A nanobody against transthyretin-like protein 46

Our target is transthyretin-like protein 46, from a nematode of the class Chromadorea. The site is a patch of beta strands and neighbouring loops, where charged and polar side chains surround a phenylalanine and a leucine. The structures and binding effects here are all computed, so experiments might tell a different story.

Here is the target sequence: MKLLLCALLLAGATFAFRTQSTGVKGKLVCGNKPAVGVQLKLFDEDNGPDPDDVLDQKETDNEGNFLLSGSSMELTPIDPELRIIHDCLDHGNPCQREWVIRIPSKYITNGPEVKEVMDLGVLNLEIELDNESRSCAQ

And here is the starting nanobody: EVKLVESGGGLVQPGGSLRLSCAASGFNFRGYEMGWYRQTPGKQRDLVADILNGVITLYGDSVKGRFTISRDNTKNTVYLQMNSLKPEDTAVYYCAAKGKKSGGEIYWGQGTQVTVSS

The two are predicted to dock like this:
């Protein structure tokens, strides 16, 4: 009995079935106007050989609001990122501006149901981030 | 087959209350983010409220503080409690079930009419 109990506990603790969940919400604006239809992807960025996993994908609503959430069963702690692809102050550039926001571990829940999401408040996409990039997806 | 059936709409006076219900079947209800949208003729559907689980919610700016979304996973049902109703809340209200794969497929109900007038 003792060895069986220890094996079950260790199997649960050491195997890949640590379901982890996260979420993020906020509102996007471009200046004083809602940023409508902005593409958002919530990723679990793995540091290993496996490709990144998409946990959720949405667009902002007519008021610029969004809520993304997702879960993953991983051997290691998840590494969630929110990617925002937009054209605010883009001057017609065919490759859109891309922001990458890492989700702090405070907002990662052990289990399939998110207990707390990160609230970004209102973000003005006019801001130029030193390390922002371009996405030329066609 | 995914089915979403709204009920609880009707005619109400300004300042009144209504509670909408959406019965869901044909999918794993617990795994879906649920929402309410509304539409007036000639306009796009606007977000009213989203609910991820029993706690995590998002509301449209015009309904914050007046509307409350909730869900009961044992009954596969999502609710919208609408208080302090205004004529501007007059619309067809749609229940939505939001998937996460393939760009976030959205399944819609048939809608229920809410009319706020004296």
């Amino acid at each position: 009995m003792k060895l069986l109990l220890c094996a079950l506990l260790l199997a649960g603790a050491t195997f890949a079935f640590r379901t982890q969940s996260t979420g993020v919400k906020g509102k996007l604006v471009c200046g004083n106007k809602p940023a409508v239809g902005v593409q958002l992807k919530l990723f679990d960025e793995d540091n290993g050989p496996d490709p990144d996993d998409v946990l959720d994908q949405k667009e902002t609503d007519n008021e610029g609001n969004f809520l993304l959430s997702g879960s993953s069963m991983e051997l290691t702690p998840i590494d969630p990122e929110l990617r925002i692809i937009h054209d605010c102050l883009d001057h017609g550039n065919p490759c859109q501006r891309e922001w990458v926001i890492r989700i702090p571990s405070k907002y990662i829940t052990n289990g399939p149901e998110v207990k707390e999401v990160m609230d970004l408040g209102v973000l003005n996409l006019e801001i130029e981030l030193d390390n922002e990039s371009r996405s030329c997806a066609q | 087959e995914v089915k979403l059936v709204e009920s609880g709409g009707g005619l109400v006076q300004p300042g009144g209350s209504l509670r909408l219900s959406c019965a869901a079947s044909g999918f794993n209800f617990r795994g879906y983010e649920m929402g309410w949208y509304r539409q007036t003729p000639g306009k796009q559907r606007d977000l009213v409220a989203d609910i991820l689980n029993g706690v995590i919610t998002l509301y449209g700016d015009s309904v914050k503080g007046r509307f409350t979304i909730s869900r009961d996973n044992t009954k596969n049902t999502v609710y919208l409690q609408m208080n302090s109703l205004k004529p501007e809340d007059t619309a067809v209200y749609y229940c939505a079930a939001k998937g996460k794969k393939s760009g976030g497929e959205i399944y819609w109900g048939q809608g229920t009419q809410v009319t706020v007038s004296s």

Numbering runs sequentially along each chain, without an antibody scheme. At the start, the binder's CDR2 loop lies against target Leu67, Ser69 and the loop around Val114. CDR1 and CDR3 face target Asp56 and Lys58, while the framework reaches Lys27 and the stretch from Asp61 to Leu67. Each candidate is made from the best design so far, which we call the parent.

We begin with binder Glu33 to Arg, in CDR1, and the prediction is that it greatly reduces binding. Glu33 forms a salt bridge with target Lys58, although it also sits near the negative Asp56. With arginine, the binder has no reliable placement. Plausibly, a long positive side chain turns the attraction to Lys58 into repulsion. We keep Glu33.

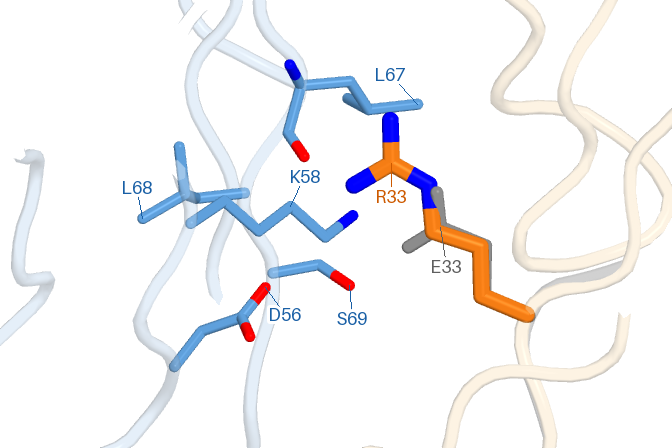
Glu33 to Arg is laid onto the parent's pose, with the old side chain gray, the new one orange, and target residues including Asp56 and Lys58 blue. In every panel, a dashed line is a polar contact in that particular model; the text counts only contacts that most of the models share.

Judged against the parent, the candidate with Lys98 to Arg, in CDR3, has a firmer predicted hold. The lysine makes no lasting contact, whereas arginine rests against target Lys58 despite their shared charge. Elsewhere, binder Ile56 gains contact with target Lys115. Arginine's broad, flat end may offer enough packing surface to outweigh the repulsion. This becomes the parent.

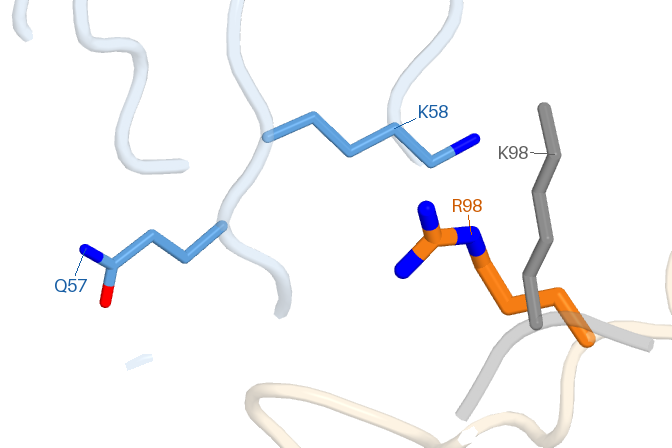
Lys98 to Arg is shown beside target Gln57 and Lys58.

With Asn53 to Ser and Val55 to Gly, both in CDR2, the modelled complex seems more tightly bound. Asn53's hydrogen bond to the backbone of target Val114 gives way to a light touch of serine on Glu113. Position 55 has no consistent contact before or after. The contacts don't explain the gain, and this candidate alone can't divide the credit. Both mutations go forward.

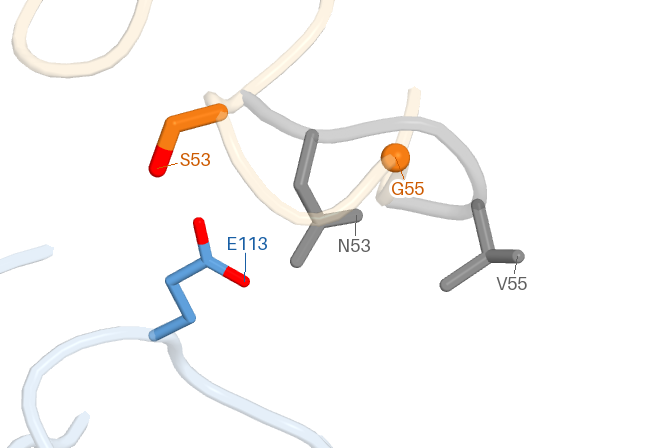
Asn53 to Ser and Val55 to Gly appear with target Glu113, the old binder laid onto the new pose.

In the Leu58 to Gly candidate, the computed bond with the target is far weaker than in the parent. This CDR2 leucine lies against target Phe66 and Leu67, and without it no convincing complex emerges. Glycine has no side chain to cover those residues, so lost hydrophobic packing is the likely cause. Leu58 stays.

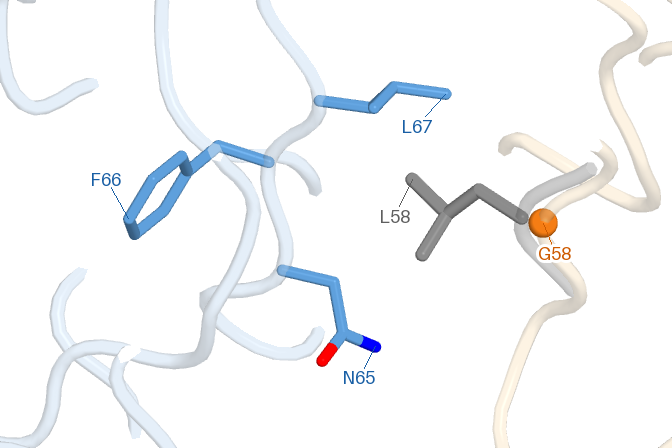
Leu58 to Gly is overlaid on the parent's pose, by target Asn65, Phe66 and Leu67.

Now take Gly54 to Asn, also in CDR2. The predicted call is a large loss of binding. Gly54 only grazes target Glu113, yet with asparagine the binder's position becomes uncertain. So slight a contact doesn't explain the loss. Perhaps there is little room here, or the loop needs a backbone bend that glycine makes easily. We keep the parent.

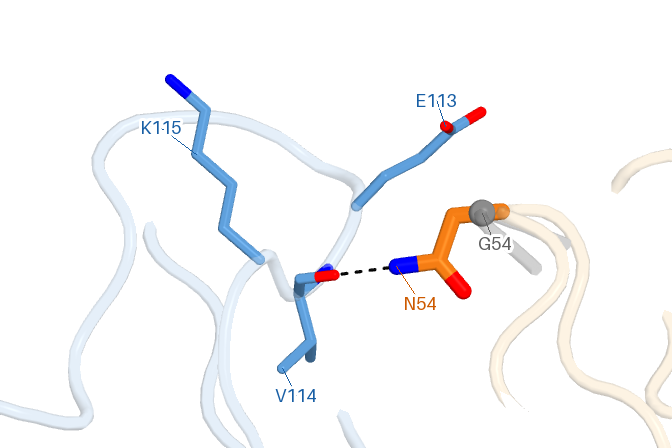
Gly54 to Asn is shown with target Glu113, Val114 and Lys115.

Compared with the parent, the candidate carrying Glu33 to Lys and, in CDR3, Ser102 to Phe is expected to hold far more loosely. The binder shifts, trading its salt bridge to target Lys58 for one to Asp56 and a hydrogen bond to the backbone of Ser69. Position 102 makes no regular contact either way. The earlier arginine result points to the charge reversal, though Phe102 may contribute. Notice that a new salt bridge need not mean a better design. Neither mutation is kept.

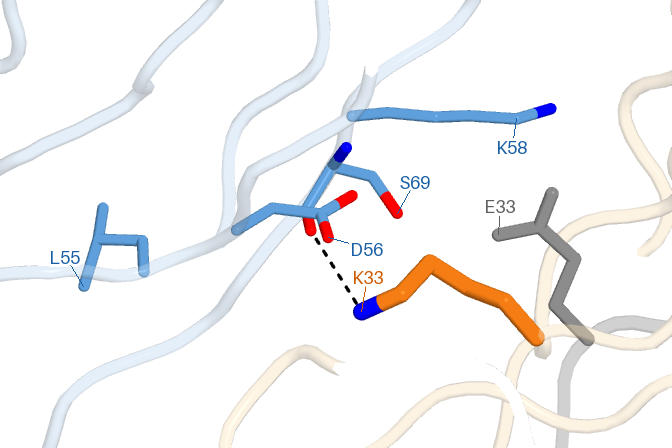
Glu33 to Lys is shown with target Leu55, Asp56, Lys58 and Ser69.

With Gly54 to Ser, the predicted complex seems much more loosely bound. Where glycine brushes target Glu113, serine leaves no dependable arrangement to inspect. Serine is small, which suggests that even a modest side chain crowds this spot or disturbs the loop. The parent stands.

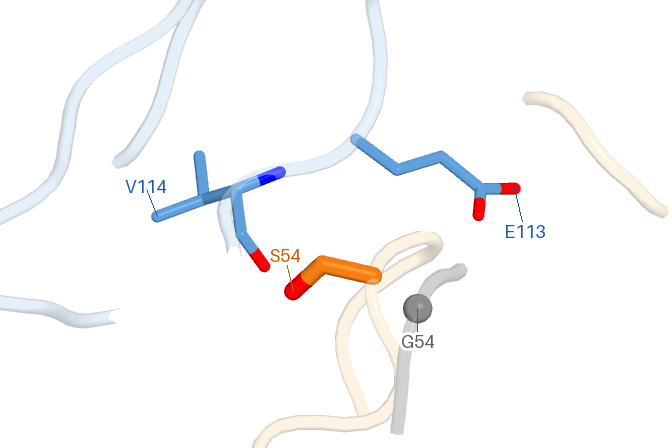
Gly54 to Ser is placed on the parent's pose near target Glu113 and Val114.

In the candidate combining Gly54 to Tyr with Arg98 to Tyr, binding is computed to be far weaker. In the current parent, Arg98 both rests on target Lys58 and forms a salt bridge with Asp56, while Gly54 skims Glu113. The candidate finds no clear docking position. Tyrosine cannot supply that salt bridge, but replacing Gly54 may be damaging enough by itself. We drop both.

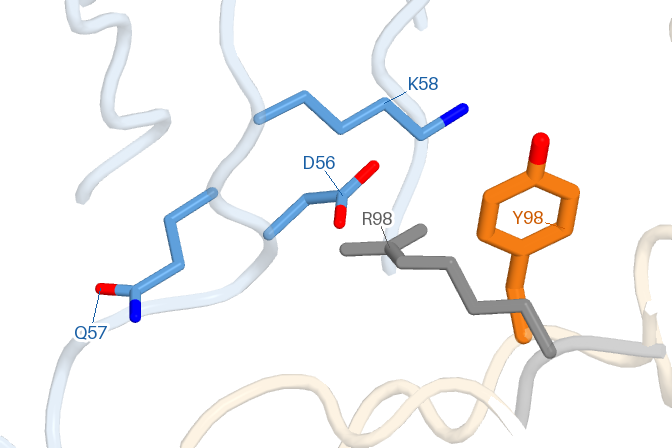
Arg98 to Tyr is shown beside target Asp56, Gln57 and Lys58.

Next we look at Gly54 to Lys with Thr57 to Glu, both in CDR2, and the prediction is sharply reduced binding. In the parent, Thr57 lightly touches target Lys25 and Leu67, as Gly54 does Glu113. On paper, each new charge has an opposite partner nearby, yet the binder can't be placed with confidence. Losing glycine again could account for that, so Glu57's own effect remains unknown. Neither goes forward.

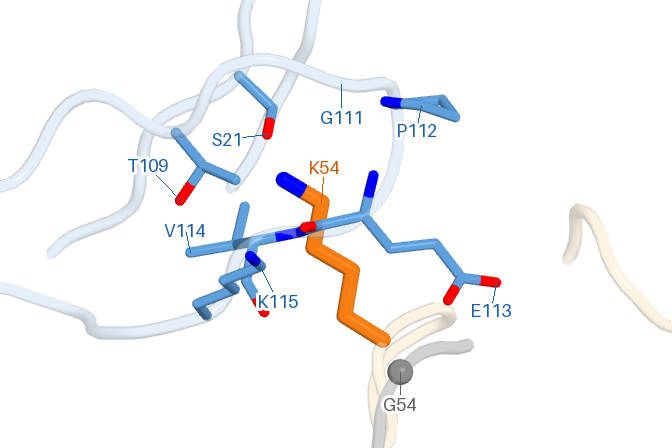
Gly54 to Lys is laid onto the parent's pose, by target residues including Pro112, Glu113 and Val114.

Set against the parent, the Gly54 to Asp candidate has a far looser modelled grip. Glycine's faint contact with target Glu113 gives way to an unresolved interface. Aspartate might repel that glutamate, but neutral replacements fare badly too, so limited space or backbone shape is the better inference. Gly54 remains.

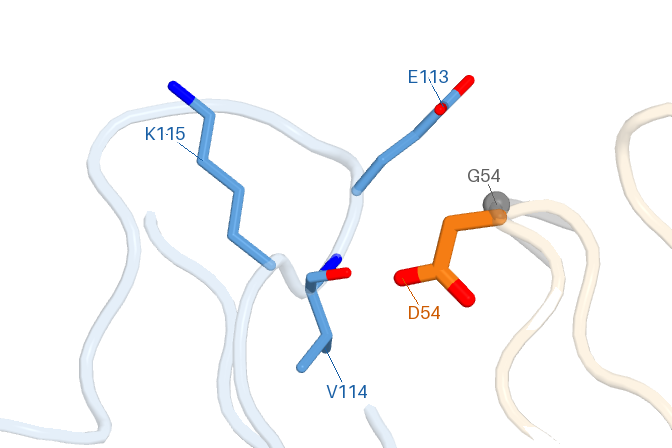
Gly54 to Asp is shown with target Glu113, Val114 and Lys115.

With Leu58 to Phe and Arg98 to Thr, the complex is predicted to be far more loosely bound. Leu58's fit against target Phe66 and Leu67 is altered along with Arg98's contacts to Asp56 and Lys58, and no trustworthy structure results. The ring may be too bulky, or the short, neutral threonine may give up too much. We can't separate the two, and keep neither.

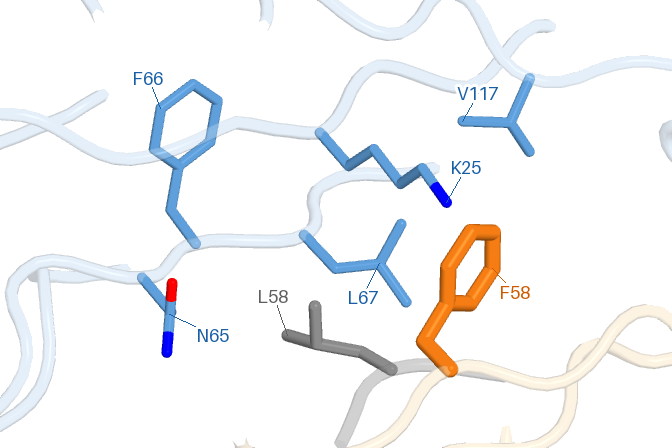
Leu58 to Phe is shown among target residues including Asn65, Phe66 and Leu67.

In the Leu58 to Asn candidate, the expected bond with the target is much weaker than the parent's. Leucine covers target Phe66 and Leu67, while asparagine leaves the binder without a settled position. Since asparagine is similar in size but polar, this suggests that the patch needs hydrophobic character as well as bulk. We stay with leucine.

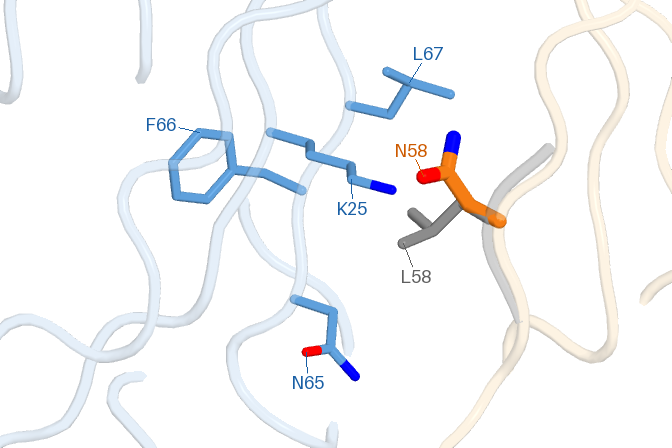
Leu58 to Asn is overlaid on the parent's pose, with target Lys25, Asn65, Phe66 and Leu67.

Consider Ser53 to His together with Lys100 to Tyr, in CDR3. The predicted call is reduced binding. Histidine lies more fully against target Glu113 than serine does and hydrogen bonds to the backbone of Pro112. Tyrosine leans on target Ser69 but loses the hydrogen bond that lysine makes there. Removing that bond and a positive charge near target Asp56 may outweigh the added contacts, although neither mutation is tested alone. The parent is unchanged.

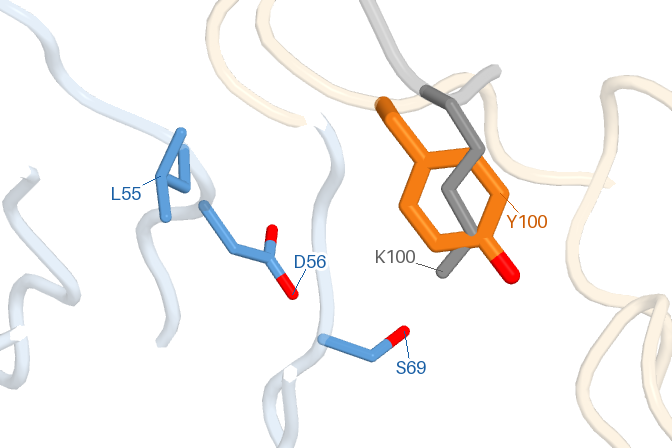
Lys100 to Tyr is shown beside target Leu55, Asp56 and Ser69.

Judged against the parent, the Ser53 to Asn candidate's predicted hold is neither firmer nor looser. Asparagine sits against target Glu113, which serine only brushes, to no evident benefit. This restores the starting residue while retaining Gly55, so the earlier gain probably owes more to Val55 to Gly, perhaps through the loop's shape. We carry on with Ser53.

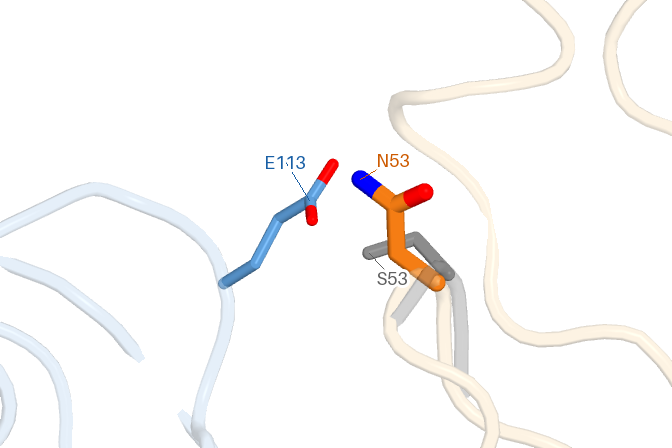
Ser53 to Asn is shown next to target Glu113.

With Leu52 to Tyr, in CDR2, and Arg98 to His, the computed complex seems far more loosely bound. Leu52 nestles against target Leu67 and Ser69, and Arg98 pairs with Asp56, but the candidate has no well-defined placement. Tyrosine may crowd the strand, and the shorter, mostly neutral histidine is a poor substitute in a salt bridge. Either could be responsible, and both are left behind.

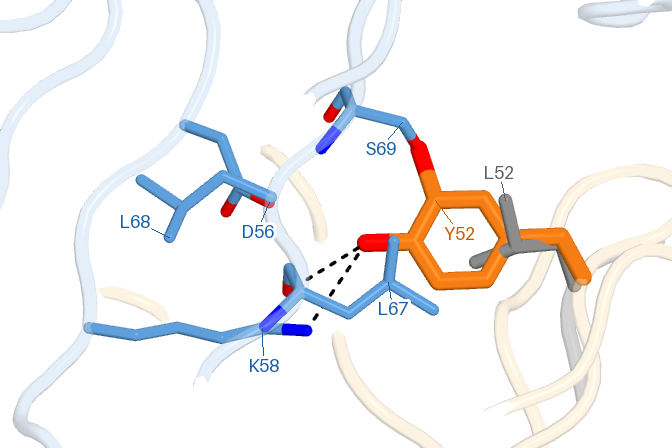
Leu52 to Tyr is shown with target residues including Lys58, Leu67 and Ser69.

In the Leu52 to Arg candidate, the modelled attachment is far weaker than in the parent. Leucine's packing against target Leu67 and Ser69 gives way to no credible binding arrangement, this time from a single change. A compact, nonpolar side chain probably suits this spot better than a long, charged one. Leu52 stays.

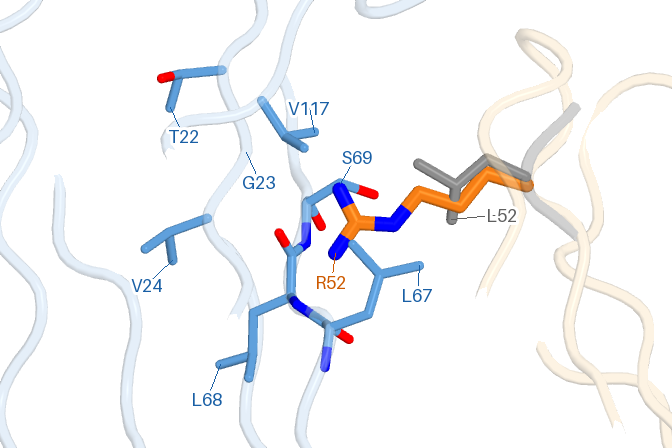
Leu52 to Arg is placed on the parent's pose, near target residues including Leu67, Ser69 and Val117.

We turn to Ile106 to Arg, in CDR3, and the prediction is enhanced binding. Neither residue makes sustained contact with the target, so the contacts offer no explanation. An indirect effect on CDR3's shape or the binder's overall charge is possible. This mutation is kept.

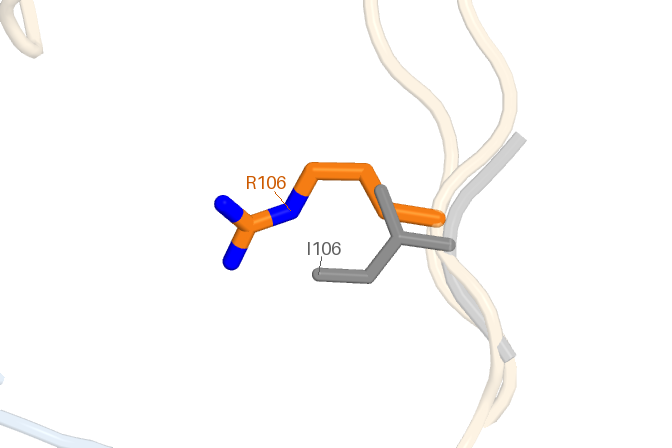
Ile106 to Arg is shown with no target residue close enough to draw.

That gives us the best design of the series, predicted to bind far better than the start. It carries Asn53 to Ser, Val55 to Gly, Lys98 to Arg and Ile106 to Arg, and its interface is modelled with confidence.

Here is its sequence: EVKLVESGGGLVQPGGSLRLSCAASGFNFRGYEMGWYRQTPGKQRDLVADILSGGITLYGDSVKGRFTISRDNTKNTVYLQMNSLKPEDTAVYYCAARGKKSGGERYWGQGTQVTVSS

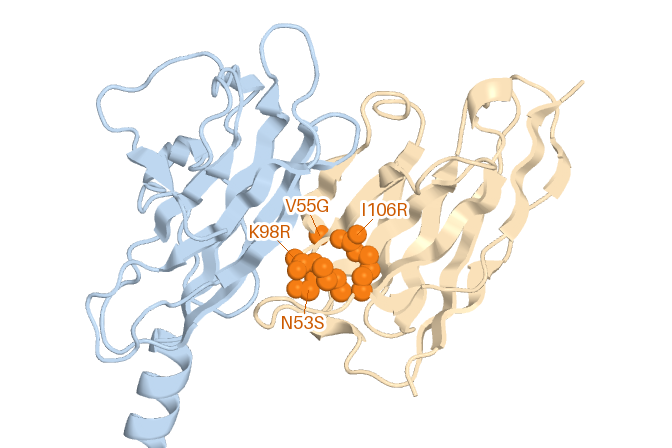
The whole final complex has the target in pale blue and the binder in pale orange, with side chains that differ from the start as orange spheres.

So what does this target want from a binder? The predictions favor a hydrophobic centre in CDR2, with Leu52 on target Leu67 and Ser69, and Leu58 on Asn65, Phe66 and Leu67. Beside it they favor complementary charges, with binder Glu33 meeting target Lys58, and Arg98 and Lys100 meeting Asp56. They also prefer glycine at binder position 54, probably glycine at 55, and arginine at 106, despite little or no contact, while 53 accepts serine or asparagine.

Other modelled contacts complete the interface but are never varied. Binder Ile56 lies along target Val114 to Val117, and binder Arg30 pairs with Glu113. In the framework, Asp46 hydrogen bonds to target Asn62, Leu47 rests on target Asp61, and the binder's own Asp61 pairs with target Lys27.

The predictions argue against a positive charge at binder position 33, against stripping away Leu58's side chain, and against making either CDR2 leucine polar or charged. Aromatic replacements for those leucines, and substitutes for Arg98, also fare badly, though only in paired mutations. Most consistently, they favor leaving position 54 without a side chain.